Scientist: One edge of this site has a proline, a rigid ring with no backbone NH to donate. What are we fitting around it?

Colleague: A 72-residue minibinder, against an NFACT RNA-binding domain-containing protein from a viral metagenome. Nothing here is measured: every structure and outcome comes from prediction.

Scientist: Then these are the sequences.

Target: MITKNIFVPAVSREIEFYIGENAQDNFDMIDMCKPIDIWFHLHNTSSCHVIANMPGDQNYNRRQISKIIIQGAQCCKEHSKLRSSKDVEIIYTRLTNITKTHVIGQVNARESKIMTI

Starting binder: MTEAERDALAKAIVNGSPSLEAFEKAKMPFEDYFDLLVVKLGLDDPETQQFRRFMRFLHRHAVRRFGLKQYN

Here is the predicted structure of the unmutated complex.
Amino acid sequence: MITKNIFVPAVSREIEFYIGENAQDNFDMIDMCKPIDIWFHLHNTSSCHVIANMPGDQNYNRRQISKIIIQGAQCCKEHSKLRSSKDVEIIYTRLTNITKTHVIGQVNARESKIMTI
Amino acid sequence: MTEAERDALAKAIVNGSPSLEAFEKAKMPFEDYFDLLVVKLGLDDPETQQFRRFMRFLHRHAVRRFGLKQYN
């Protein structure tokens, strides 16, 4: 499991991102994170999971959340097999919408959104 | 440009803003440009990191001038 602290200018603080290195990490990350945290994955292909640790001590507006999402999506792409590709689709959602399956590292995501980067 | 020059530029931008609201609006294009650098070059690229430091200088001077609360 890799942890990256990334300064997000629109939020004026470092936001913590977790990056799973294996299937067990991907499940462990879900267990240690909050329902409001944001989960990232490549769309329709295998990849690491990334989770943005959303600080619970303040509310963020839509612009600020979108800037955190851009960083999480880029983090997911950069640690993936598609890191050098154009127009990579990243799926993301709140952890509230994630359910583990019986296959280690595999999840179902509800109400997800897609960003292309 | 040196780090000292970047810090001086950031200070001038903050001090040249007539209010916190004016500064926050003036900062938005820099926030957008940082995202472009992250997407185009990656976070670890030297140019992206240099611009990240400039954005941190902007924040630091804004805290001092406008009395903003900080976490950490």

The proline is the target's Pro9. What does L36R do, in the binder's second helix?

Colleague: It is predicted to be neutral. Neither leucine nor arginine makes steady contact with the target there, so the start remains the best design so far.

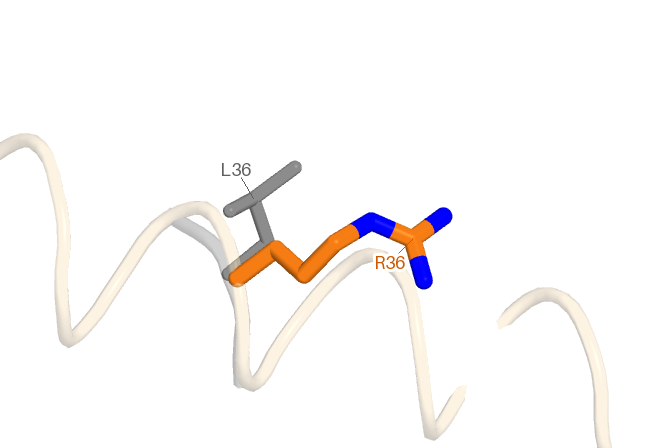
L36R, with no target residue close enough to draw; close-ups show the old side chain in gray, the new in orange and target residues in blue. Only one of the repeated predictions is pictured each time, with dashes for its possible hydrogen bonds; the description keeps to bonds found in a majority of the models.

Scientist: And K40R, further along that helix?

Colleague: The computed effect is negligible. Both side chains are positive, and neither engages the target. Elsewhere, the binder's Asp44 no longer sits near the like-charged target Glu78, without evident gain.

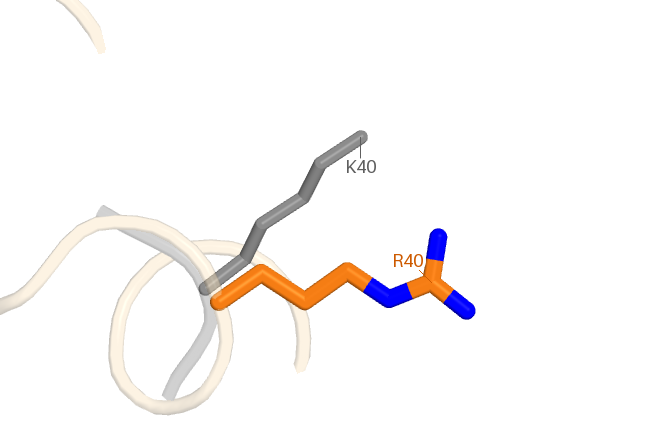
K40R, with no target residue near enough to show.

Scientist: What about L36R and K40R together?

Colleague: The pair is also predicted to be neutral. Neither arginine finds a lasting partner on the target, and neither is kept.

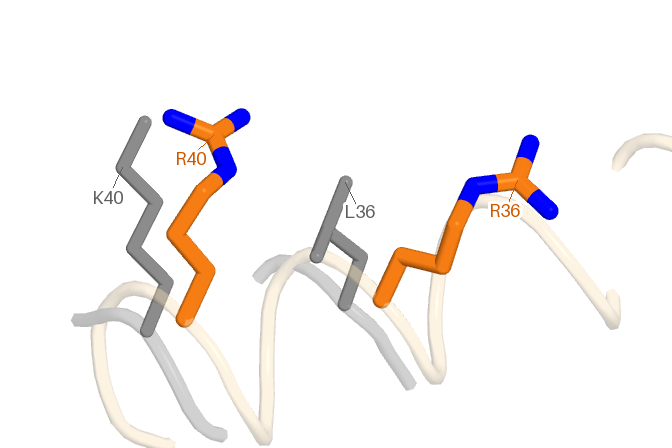
L36R and K40R, with no target residue in drawing range.

Scientist: How does V39E fare, also in helix two?

Colleague: It is computed to be strongly unfavorable. Val39 rests against the target's Ile117, whereas the variant has no reliable placement. Pressing a charge against that hydrocarbon probably costs hydration without supplying a partner.

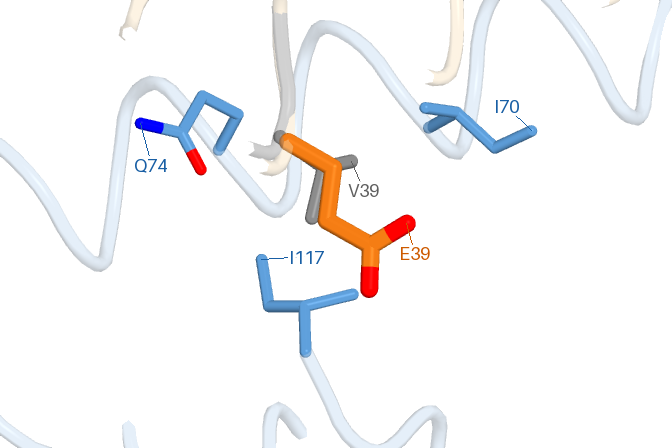
V39E laid onto the earlier pose, with target Ile70, Gln74 and Ile117.

Scientist: Suppose we combine M28W in helix two with M55L in helix three.

Colleague: That is predicted to be deleterious. Met28 lies against the target's Arg63 and hydrogen-bonds to it through its own backbone, while Met55 touches the target's Pro9. The new pose is uncertain. A bulky ring or branched leucine may fit less well than flexible methionine, but I can't separate the two.

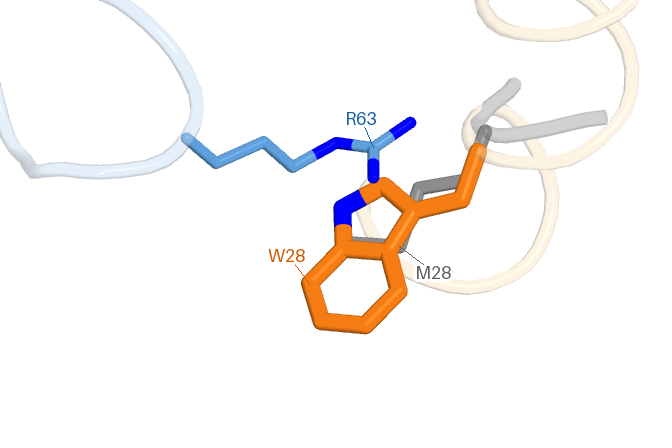
M28W beside target Arg63.

Scientist: What happens with D32N, in helix two?

Colleague: The prediction is strongly unfavorable, and the binding mode becomes unclear. Asp32 forms salt bridges with the target's Arg63 and Lys67. Asparagine is nearly the same shape but uncharged, which suggests the charge is what counts.

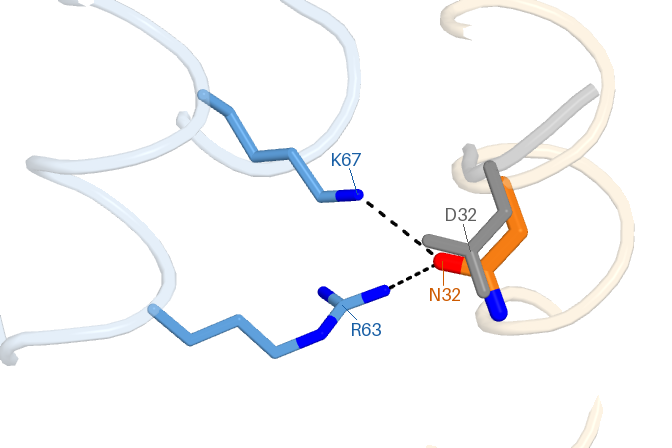
D32N with target Arg63 and Lys67.

Scientist: And K27M, earlier in that helix?

Colleague: It is computed to be unfavorable. Lys27 hydrogen-bonds to the backbone of the target's Pro9. Methionine has similar reach but no side-chain donor, which may be why the model cannot settle on a pose.

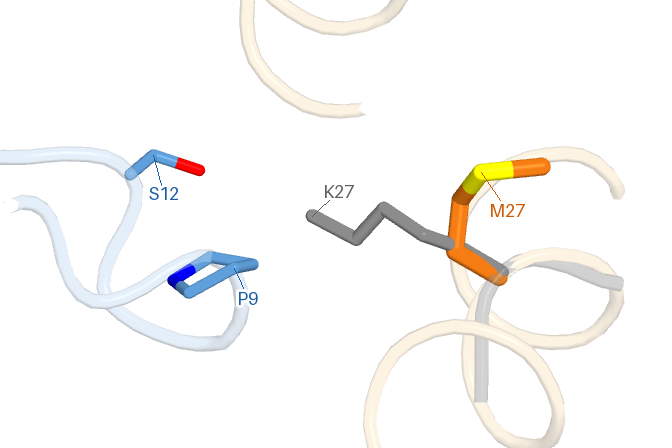
K27M near target Pro9 and Ser12.

Scientist: How about E31D in helix two with R56K in helix three?

Colleague: Together they are predicted to be highly deleterious. Glu31 lies across the target's Pro9 and Ala10 and forms a salt bridge with Arg63. The binder's Arg56 leans on the target's Phe7 and pairs with Glu14. Both charges survive, yet no dependable pose does, so reach or shape probably matters at one or both positions.

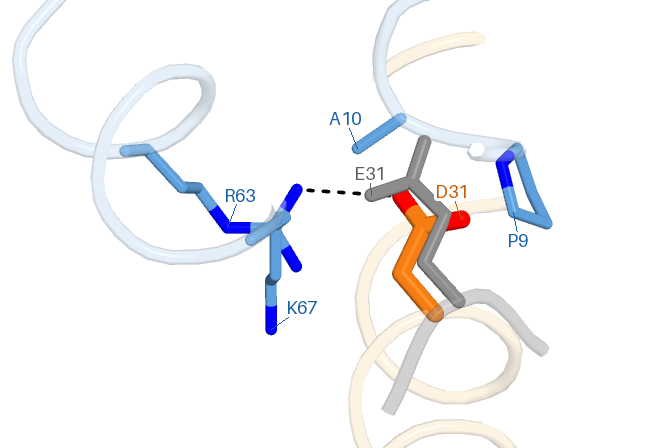
E31D with target Pro9, Ala10, Arg63 and Lys67.

Scientist: What of R52M with H59G, both in helix three?

Colleague: The computed result is very unfavorable, with the placement left in doubt. Arg52 contacts the target's Phe7, and His59 its Ser12. Glycine removes a side chain and can loosen a helix, though the methionine could also be responsible.

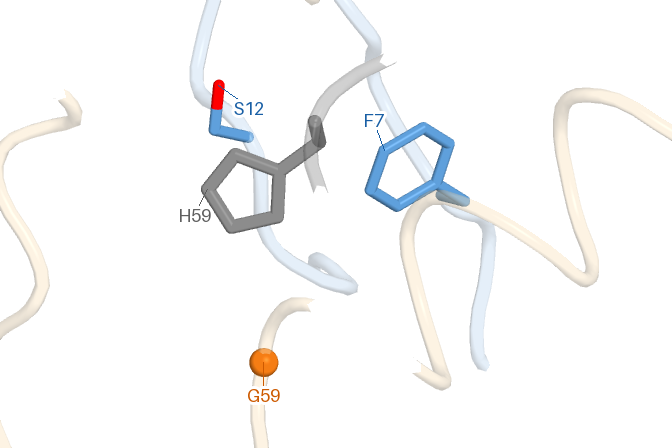
H59G laid onto the earlier pose, with target Phe7 and Ser12.

Scientist: Take D32M together with D44A, in the loop after helix two.

Colleague: This variant is predicted to be severely deleterious, and it lacks a trustworthy pose. Alanine removes the like charge near the target's Glu78, but methionine cannot form Asp32's salt bridges. Given D32N, that loss could be enough, so the effect of D44A remains unknown.

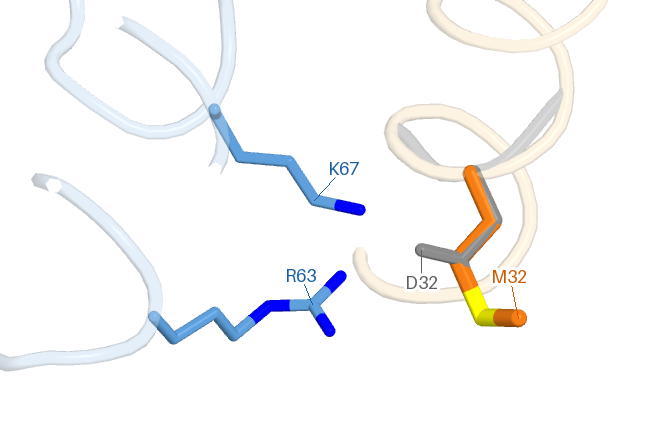
D32M laid onto the earlier pose, with target Arg63 and Lys67.

Scientist: What if V38Y, in helix two, accompanies M55L?

Colleague: They are computed to be markedly unfavorable. Val38 sits against the target's Gln71 and Gln74, where tyrosine might be too large, and leucine may alter the fit on Pro9. With no clear pose and neither edit tested alone, both explanations are tentative.

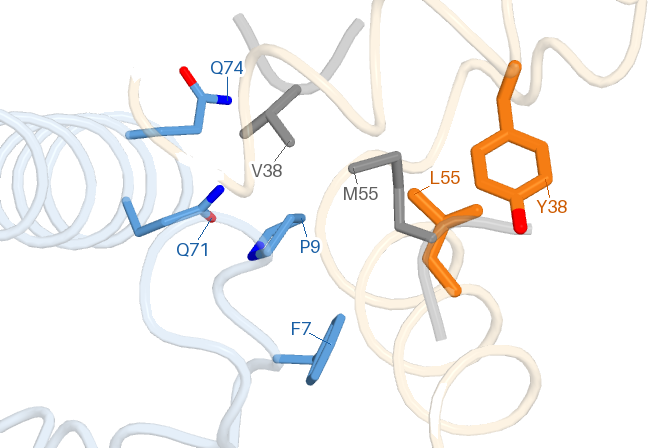
V38Y and M55L laid onto the earlier pose, with target Phe7, Pro9, Gln71 and Gln74.

Scientist: And E31M on its own?

Colleague: Strongly deleterious, by the prediction. Methionine could in principle cover the target's Pro9 and Ala10, but it cannot pair with Arg63, and the docking becomes uncertain. Hydrocarbon contact alone seems insufficient here.

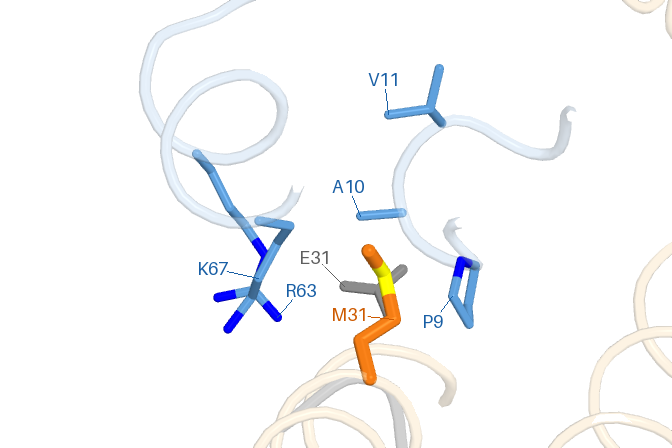
E31M laid onto the earlier pose, with target Pro9, Ala10, Val11, Arg63 and Lys67.

Scientist: What does R52Y do in helix three?

Colleague: It is predicted to be strongly beneficial. Arginine only rested against the target's Phe7; tyrosine keeps that contact and adds a hydrogen bond to the Phe7 backbone. A rigid ring bearing a hydroxyl plausibly suits a strand offering both an aromatic surface and a free backbone group. The binder's Val38 loses touch with the target's Gln71, but this becomes the best design so far.

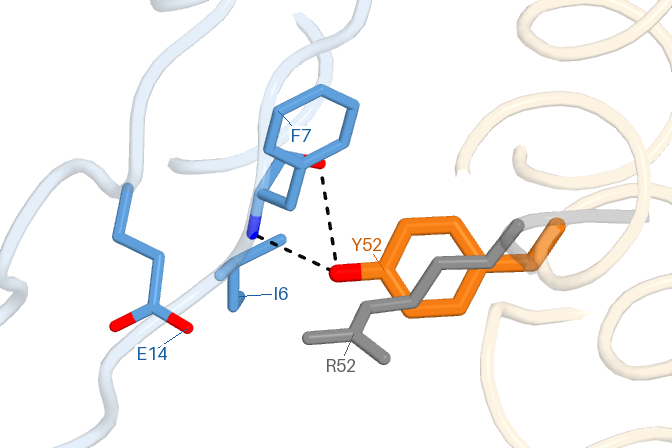
R52Y with target Ile6, Phe7 and Glu14.

Scientist: On that background, what about L36R with Y71S, in the binder's tail?

Colleague: The combination is computed to be favorable, and both edits carry forward. Arg36 still has no steady target contact. Tyr71 touched the target's Arg13 and hydrogen-bonded to Gln58, while serine keeps only the Arg13 contact. The earlier neutrality of L36R points toward Y71S, but that was on another background, and the contacts don't explain the gain.

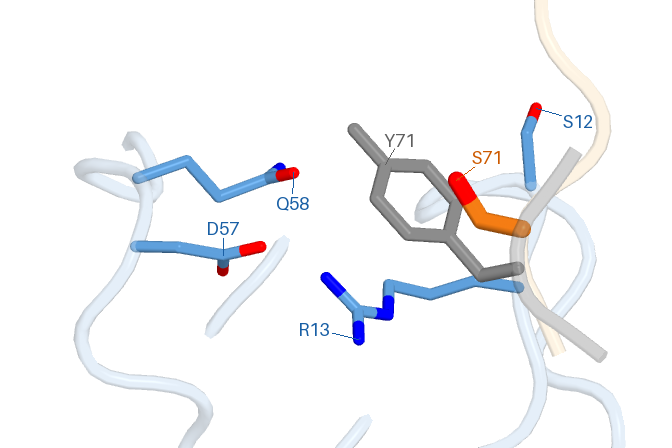
Y71S with target Ser12, Arg13, Asp57 and Gln58.

Scientist: From there, how do M28V and E31K fare?

Colleague: They are predicted to be highly deleterious next to the best design so far, leaving no credible pose. Lysine puts a positive charge where glutamate paired with the target's Arg63, and valine shortens the side chain that lay against that arginine. Either could contribute.

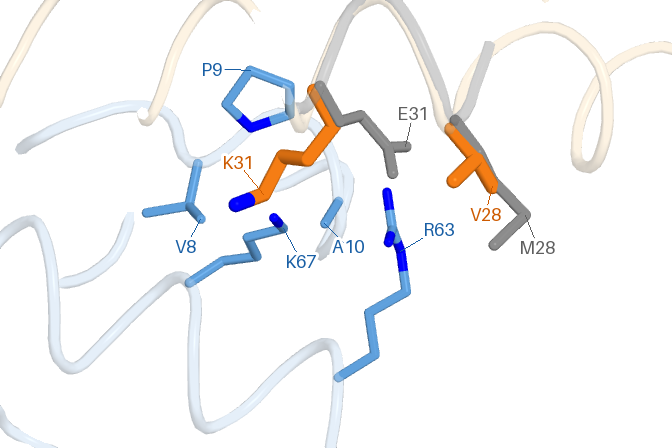
E31K and M28V laid onto the earlier pose, with target Val8, Pro9, Ala10, Arg63 and Lys67.

Scientist: And E31G alone?

Colleague: It is computed to be strongly unfavorable, and the binder's position is unresolved. Glycine offers neither the side-chain contact with the target's Pro9 and Ala10 nor the salt bridge to Arg63. Every replacement tried here gives up glutamate's charge, its reach or both.

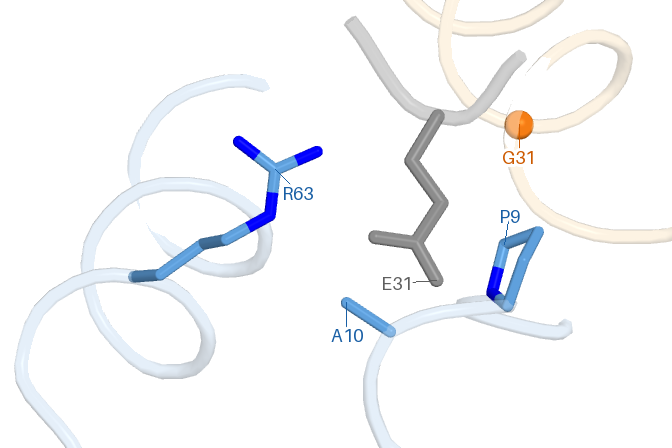
E31G with target Pro9, Ala10 and Arg63.

Scientist: Which design comes out best overall?

Colleague: The one carrying L36R, R52Y and Y71S. It is predicted to be far better than the start, with a confidently modelled interface.

Final binder: MTEAERDALAKAIVNGSPSLEAFEKAKMPFEDYFDRLVVKLGLDDPETQQFYRFMRFLHRHAVRRFGLKQSN

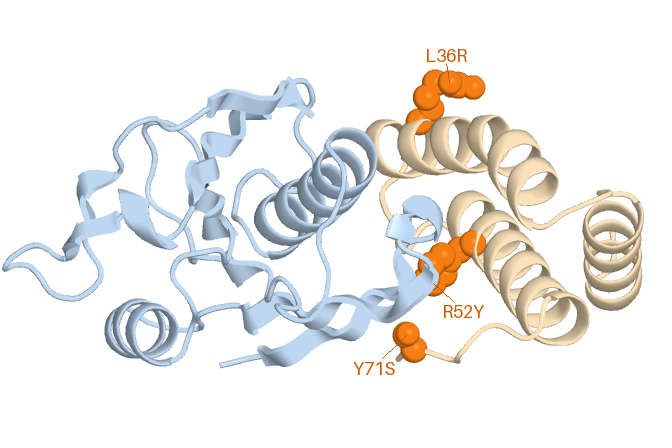
The final complex, with the target pale blue, the binder pale orange and side chains that differ from the start as orange spheres.

Scientist: So what does this target want from a binder?

Colleague: The predictions favor acidic side chains facing its Arg63 and Lys67: the binder's Glu31 and Asp32, alongside the untested Asp35. They also favor a donor such as Lys27 for the Pro9 backbone, a nonpolar residue such as Val39 against Ile117, and tyrosine at binder position 52, meeting Phe7 through both packing and a backbone hydrogen bond.

The binder's Met28, Val38, Met55, Arg56 and His59 seem worth retaining, though each was changed only in a paired edit. Positions 36 and 40 tolerate arginine, and 71 accepts a small serine. The predictions argue against removing the negative charges at 31 and 32, losing the donor at 27, or putting an acid against the target's Ile117.